A cysteine lay on a β-strand of the target, a putative proteasome-type protease, in a site it shared with aromatic and acidic side chains. The binder facing this site was a 115-residue nanobody.

Target sequence: MTYCLAITMDAGLVFASDSRTNAGADQVSTYSKMHTFEVDEDRVFVLLTAGNLATTQAVLARLKRDIEDNVEESLHTVRGMSDAAEYLGRVNREEQEKHGEALTKAGFRADASFIIGGQFAGQEPEIYLVYPQGNFITASSHTRFLQIGESKYGKPILDRIVSHDGDLGDAARCALVSIDSTMRSNVTVGPPIEVIVYERDSLTFEHYLCLEADDTYLTDLKRAWDDNIKAAFRDLPRFDWEAARGSKRRGTEVTVNRRSTRKPSKKTG

Starting nanobody: QLQLVESGGGLVQAGGSMRLSCAASRNIIVKEVGWHRQAPGKQRELVAKIERFETDYADSVKGRFTISRDNTKNTVYLQMNSLKVEDTAVYYCAASGPLQPSAYWGQGTQVTVSS

Predicted starting complex, target first:
Amino acid sequence: MTYCLAITMDAGLVFASDSRTNAGADQVSTYSKMHTFEVDEDRVFVLLTAGNLATTQAVLARLKRDIEDNVEESLHTVRGMSDAAEYLGRVNREEQEKHGEALTKAGFRADASFIIGGQFAGQEPEIYLVYPQGNFITASSHTRFLQIGESKYGKPILDRIVSHDGDLGDAARCALVSIDSTMRSNVTVGPPIEVIVYERDSLTFEHYLCLEADDTYLTDLKRAWDDNIKAAFRDLPRFDWEAARGSKRRGTEVTVNRRSTRKPSKKTG
Amino acid sequence: QLQLVESGGGLVQAGGSMRLSCAASRNIIVKEVGWHRQAPGKQRELVAKIERFETDYADSVKGRFTISRDNTKNTVYLQMNSLKVEDTAVYYCAASGPLQPSAYWGQGTQVTVSS
């Protein structure tokens, strides 16, 4: 299973992905779900992949082959991000059709989803979600992130934290917390976690992280988030009946558990 | 304009070890980077490549050579162990460009393995 996301900020773009894949019964392996394409000083792309591995590999192989063969339509010849998304959508649909009938009869899915983001010189940075059917959407001023794969556990983090005018470091930390929240609830999503932070108008990828399970920064980030969430919970307003009763205490429902425990402190690396 | 500078070459006895470095003038962290070598009178051949955390090796060096990346220094390394006389060559660092996986080349560093 997969969780990938992209965030659009005024200052640029953030991309993050897990690297775990299930290659069959009880097999867990690592596979990079983040891929880059660039034409120096002209355009950059980050591609995030989810779904059927054979389909995503076939799509990637064709994107690369179209560039190498200098065909009429490729990531190197499209004129803007929406055209790149449209081209990717056609490639995705066509590669699924090649395999889809045989796989469907065998009870497998050939579906693949993608996020493609980047910037052309002189244009705005953009992110697009490309669906299995080949249609696509972009981020909006109200929802400045896109997700593929196991999105439900990480979405609440993004909804609460992401704002258009924050710095790219905050967006990257938010992406990491979003992936961590997903890994806590879904064992099929896992490290290494890859992050690209793209600065607006730079047309280069200067910030890349590959965080292993035992990475010290990732371990410290997870601990800080956990501790601060618990602290924020303790500061929630009391019910009127709790204040009005004075000396009586009900420790069973909303009492922070200070009576029996200290905050856990764990290192995972 | 991306520039690549190799270092770490020299003379080493067979069975020895050597580490090559490829320093880049600009960010190469997300690029495909490879080490190639050219022995006298032979064609240049790929030795090892890395793209993010994925690596690939020529059969002749598997188990002996390791390619790695230092994300903080824009540098790619080739650790060469159990060196053989046939490893003698000029070693070149190459990085992917717009149309080609090996569009940018360094000037090379000589590795000589004596028996």

All structures and binding effects here were predicted by computation, not measured in a laboratory. Numbering is sequential along each chain, not an antibody scheme. Each mutant was built from, and compared with, the best design so far, called the reference.

## Mutant 1: N27Y

In the prediction, N27Y appeared to compromise binding. Asn27, in CDR1, had hydrogen-bonded to the backbone of target Phe205 and rested against Glu206. The mutant could not be placed reliably, but a bulky ring may have been a poor replacement for that compact amide.

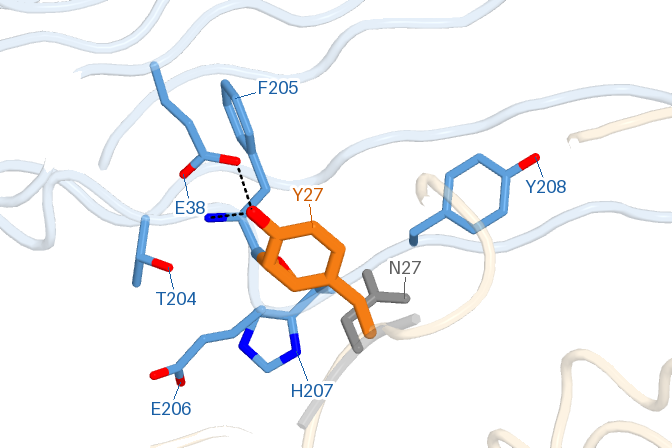
N27Y near target Phe205 and Glu206, with the old binder laid onto the new pose, the old side chain gray, the new one orange and target residues blue. Each close-up shows one of several predicted models, with close polar atoms joined by dashes; the discussion ignores those that don't recur across predictions.

## Mutant 2: F53N

Carrying F53N, the binder was predicted to bind less well than the reference. Phe53, in CDR2, had lain against target Ser19, Ser32, Glu194 and Cys210. No dependable pose emerged for asparagine, which was probably too small and polar to cover that patch.

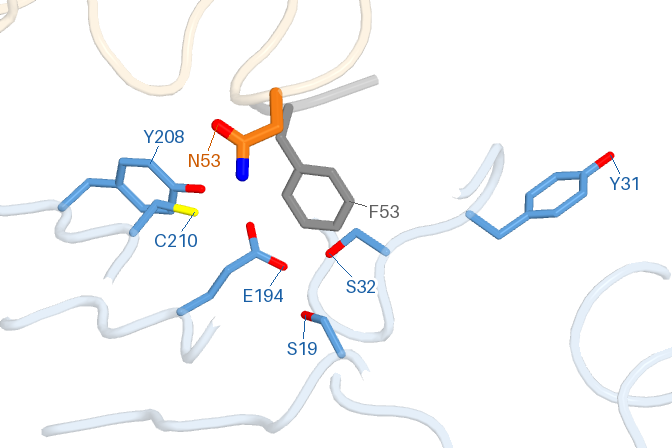
F53N beside target Ser19, Ser32, Glu194 and Cys210.

## Mutant 3: F53I

The F53I mutant's predicted binding paralleled that of the reference, which was retained. Isoleucine lost target Ser19 but still touched Ser32, Glu194 and Cys210. In this background, a sizeable hydrophobic side chain seemed sufficient without an aromatic ring.

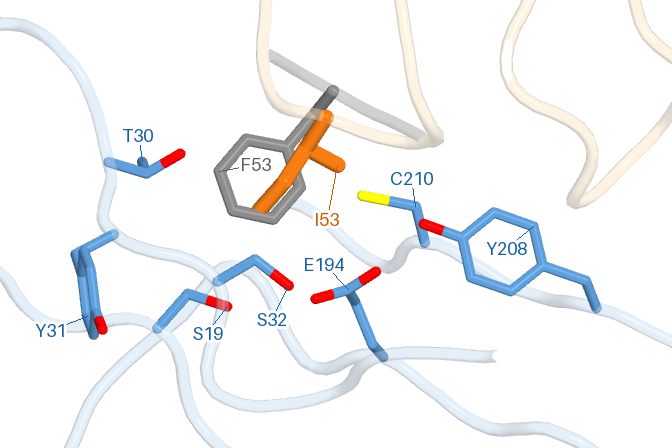
F53I with target Ser19, Ser32, Glu194 and Cys210.

## Mutant 4: R52P and Y104R

With R52P and Y104R together, binding was expected to fall far below the reference. Arg52, in CDR2, had formed a salt bridge with target Glu194, hydrogen-bonded to the Met34 backbone and leaned on Tyr208. Tyr104, in CDR3, had hydrogen-bonded to target Asp40. The new pose was uncertain, and this pair alone could not apportion the loss.

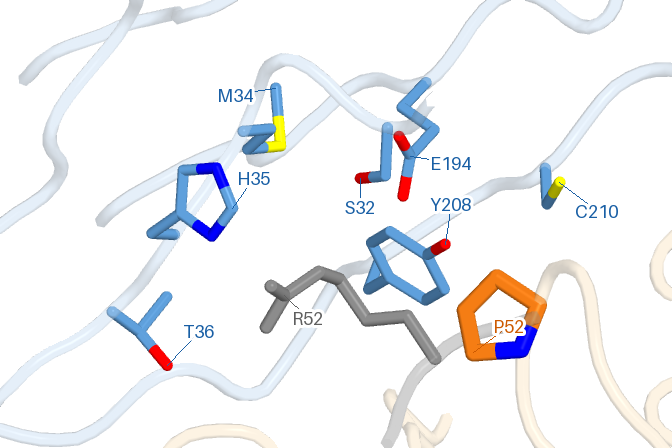
R52P near target Met34, Glu194 and Tyr208.

## Mutant 5: N27R

N27R was flagged as lowering predicted affinity. Arginine might seem a natural partner for target Glu206, but no trustworthy pose supported that pairing. As with tyrosine, a larger side chain may have forfeited asparagine's hydrogen bond to the target backbone.

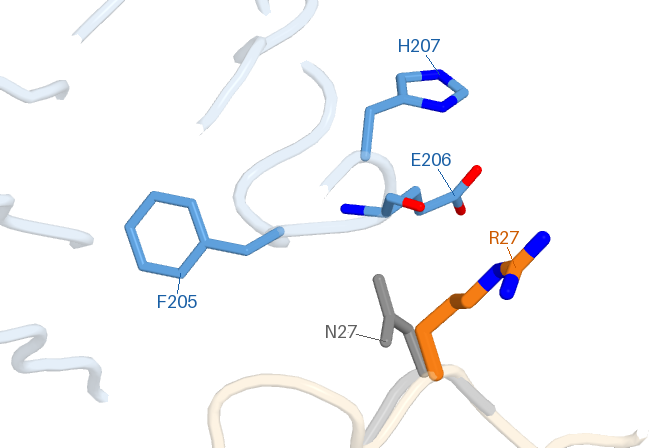
N27R beside target Phe205, Glu206 and His207.

## Mutant 6: R52P

R52P was evaluated alone, and the computed verdict was unfavorable. Its placement was unresolved, but proline offers neither a charge for target Glu194 nor a hydrogen-bond donor for Met34. The loss was smaller than in mutant 4, suggesting that Y104R had added damage there.

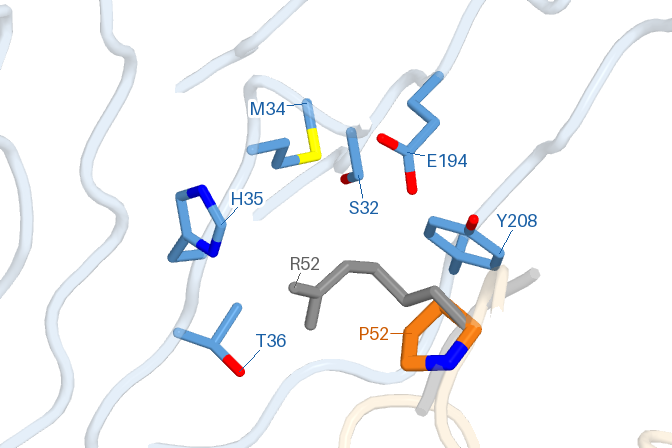
R52P with target Met34, Glu194 and Tyr208.

## Mutant 7: R52I and F53V

In the model, R52I with F53V appeared to compromise binding severely. No reliable geometry was obtained. Isoleucine could not replace arginine's polar bonds, and valine offered less surface than phenylalanine to the patch around target Cys210, although neither substitution was tested alone.

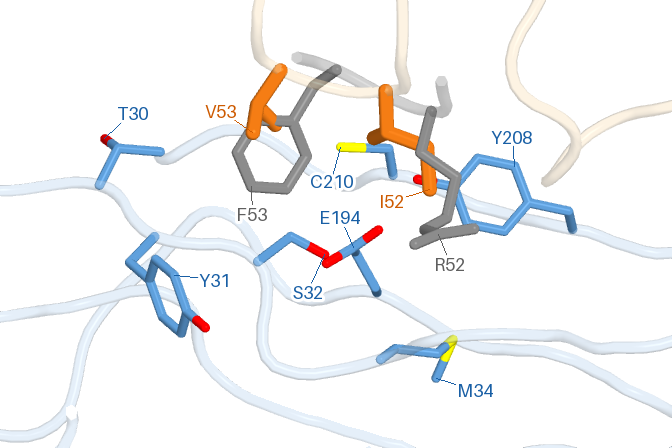
R52I and F53V near target Ser32, Met34, Glu194 and Cys210.

## Mutant 8: K31Y

Carrying K31Y, the binder was impaired in predicted binding. Lys31, in CDR1, had formed salt bridges with target Glu38 and Asp40. Tyrosine removed the charge and introduced a rigid ring, and without a credible pose either could have been responsible.

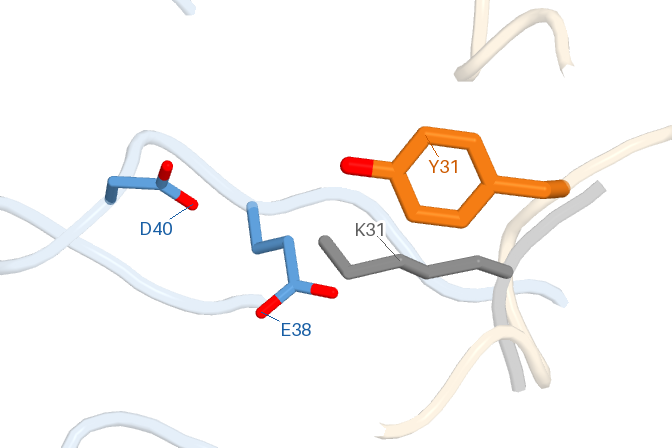
K31Y beside target Glu38 and Asp40.

## Mutant 9: N27K and R52N

The mutant combining N27K and R52N underperformed the reference in predicted binding, so the starting design remained in place. The complex was poorly defined. Lysine may have disturbed the hydrogen bond to target Phe205, while asparagine could not form arginine's salt bridge with target Glu194. Their separate costs were unknown.

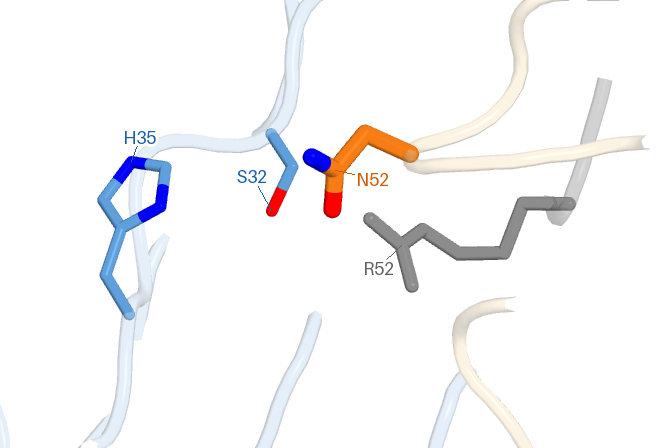
R52N near target Ser32 and His35, with the old binder laid onto the new pose.

## Mutant 10: P98T

With P98T, binding was expected to increase greatly, and this mutant became the reference. Pro98, in CDR3, had touched target Val39 and hydrogen-bonded through its backbone to His76. Thr98 instead made a backbone-to-backbone hydrogen bond with target Thr36, plus another bond to that residue's backbone.

The pose shifted. Binder Leu99 gained its own backbone pairing with target Thr36 and contact with His35, binder Phe53 reached target Pro192, and binder Asn27 lost its contacts. Proline lacks a backbone NH and restricts the chain, so replacing it plausibly let CDR3 align along the target strand.

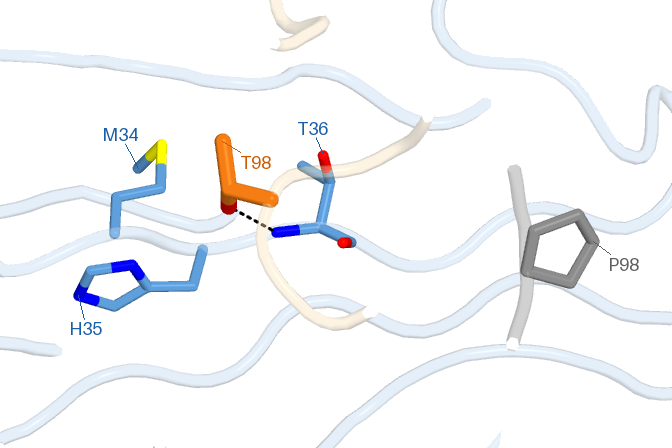
P98T beside target Met34, His35 and Thr36, with the old binder laid onto the new pose.

## Mutant 11: F53Q

F53Q registered a large drop in predicted affinity. Phe53 had by now covered target Ser19, Thr30, Tyr31, Ser32, Pro192, Glu194 and Cys210. Glutamine kept Pro192 and Cys210 and hydrogen-bonded to Glu194, which apparently could not repay the lost packing. As with asparagine, a polar amide seemed ill suited here.

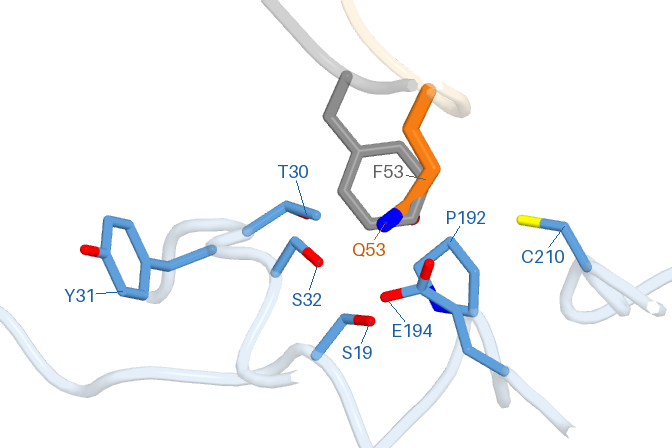
F53Q among target Tyr31, Ser32, Pro192, Glu194 and Cys210.

## Mutant 12: Q100W

Q100W was assessed, and the prediction for binding was unfavorable. Gln100, in CDR3, had rested on target Phe37 and hydrogen-bonded to the Glu38 backbone. Tryptophan only grazed target Thr36, Phe37, Ile67 and Glu68, apparently giving up a hydrogen bond for little packing. Elsewhere, binder Arg26 gained target Glu206, while binder Val30 lost target Phe205.

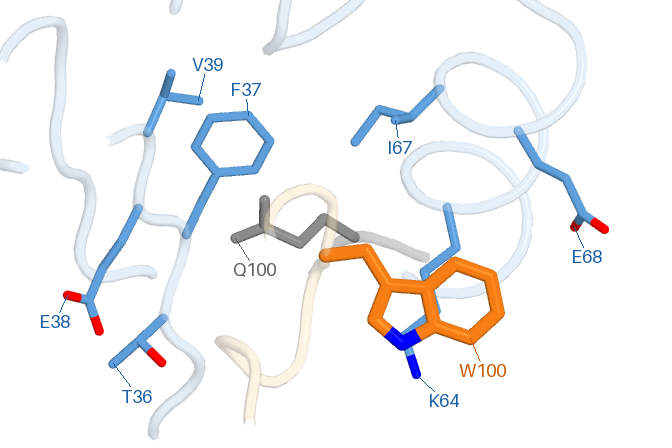
Q100W near target Phe37, Glu38, Ile67 and Glu68.

## Mutant 13: L99Q

By computation, L99Q appeared to weaken binding sharply. Leu99, in CDR3, had nestled among target His35, Thr36, Phe37, Leu47 and Leu75, whereas glutamine touched only Lys64. Binder residues 98 and 99 both lost their backbone pairing with target Thr36, and binder Gln100 lost target Phe37. A polar group probably could not settle into this largely hydrophobic pocket, loosening the surrounding loop.

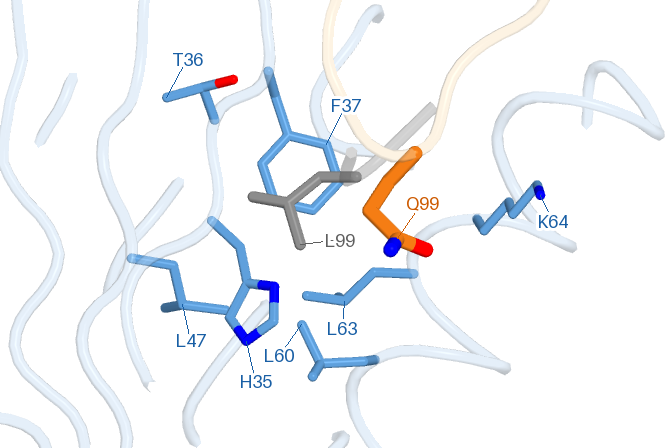
L99Q with target His35, Phe37, Leu47 and Lys64.

## Mutant 14: I29A and K31M

Carrying I29A and K31M in CDR1, the binder improved in predicted binding and became the reference. Ala29 preserved isoleucine's contact with target Tyr208, while Met31 lay against target Glu38, replacing lysine's salt bridge. A positive charge at position 31 therefore seemed dispensable in this background. The contacts did not readily explain the gain, and neither substitution could be credited alone.

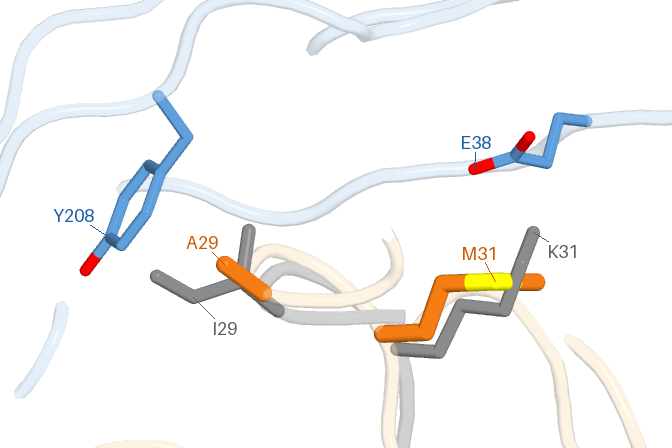
I29A and K31M with target Glu38 and Tyr208.

## Mutant 15: L99M

The L99M mutant matched the reference in modelled binding, and leucine was kept. Methionine preserved the pocket contacts and the backbone pairing with target Thr36, and also reached Phe45. A flexible hydrophobic chain of similar size apparently served equally well.

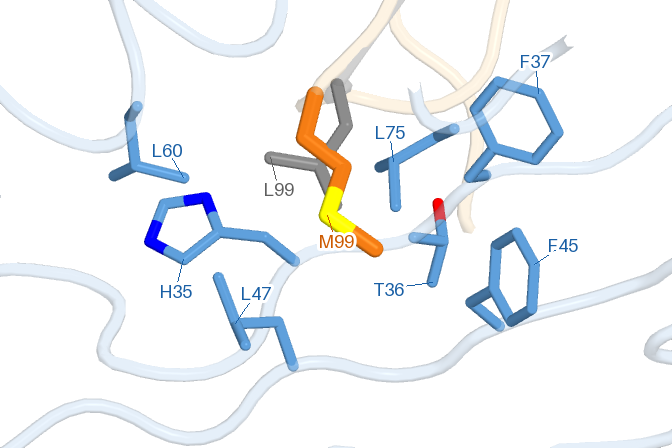
L99M among target Thr36, Phe37, Phe45, Leu47 and Leu75.

## Mutant 16: G97N

Once G97N was introduced, binding was expected to increase, making this the new reference. Gly97, in CDR3, had only brushed target Thr36 and Phe37. Asparagine hydrogen-bonded to Thr36 and fitted against it, Phe37 and Glu38, plausibly filling unused space along the strand.

Nearby, binder Arg52 gained target Ser32 and binder Thr98 gained target His35. Binder Tyr104 traded a hydrogen bond to the target's Asp40 backbone for one to Glu38, while binder Leu2 and Leu99 lost target Asp40 and Leu75, respectively.

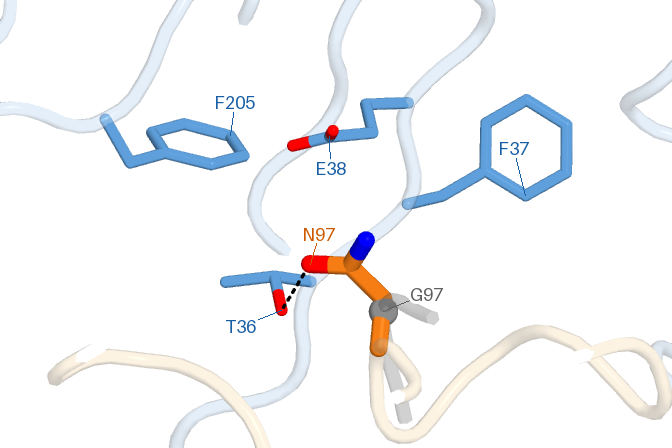
G97N beside target Thr36, Phe37 and Glu38.

## Mutant 17: L99W

L99W was flagged for a steep fall in predicted affinity and was not kept. Tryptophan still touched target His35, Thr36 and Phe37, but exchanged Leu47 for the helical Leu60 and Ile67 and lost the backbone pairing with Thr36. Binder Arg52, Asn97 and Thr98 also lost packing. The ring was probably too large to sit where leucine and methionine had.

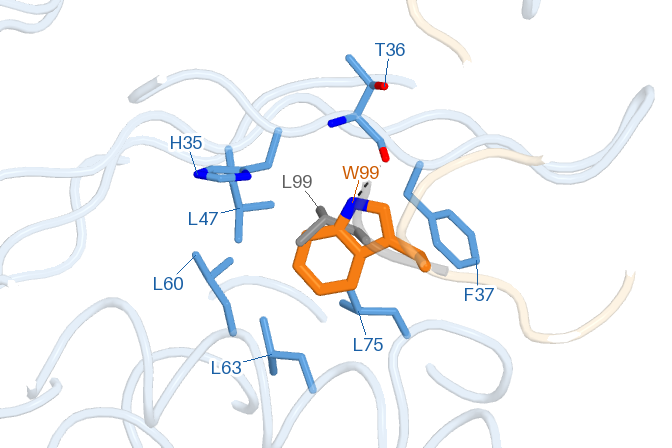
L99W near target His35, Thr36, Phe37, Leu47 and Leu60.

## What the predictions favored

The best design was mutant 16, which carried I29A, K31M, G97N and P98T. It was predicted to bind far better than the start, with a confidently modelled interface.

Final sequence: QLQLVESGGGLVQAGGSMRLSCAASRNIAVMEVGWHRQAPGKQRELVAKIERFETDYADSVKGRFTISRDNTKNTVYLQMNSLKVEDTAVYYCAASNTLQPSAYWGQGTQVTVSS

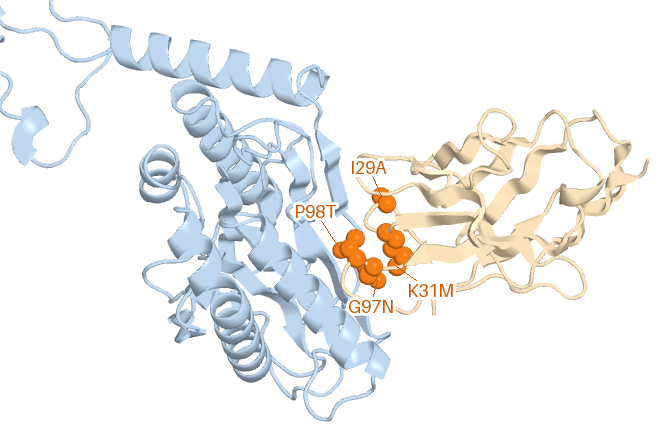
The final complex, with the target pale blue, the binder pale orange and side chains that differ from the start as orange spheres.

The predictions favored a CDR3 that paired its backbone with the target strand at Thr36. Asparagine at binder position 97 and threonine at 98 supplied hydrogen bonds, leucine or methionine at 99 filled the hydrophobic pocket, and Gln100 and Tyr104 added polar contacts. In CDR2, they favored Arg52 opposite target Glu194 and a substantial hydrophobic residue at 53 over target Cys210: phenylalanine or, in the starting background at least, isoleucine. In CDR1, they favored keeping Asn27 and combining Ala29 with Met31.

The choices to avoid, as modelled, were proline at 52 or 98, polar amides at 53 or 99, tryptophan at 99 or 100, tyrosine at 27 or 31, and arginine at 27 and probably 104.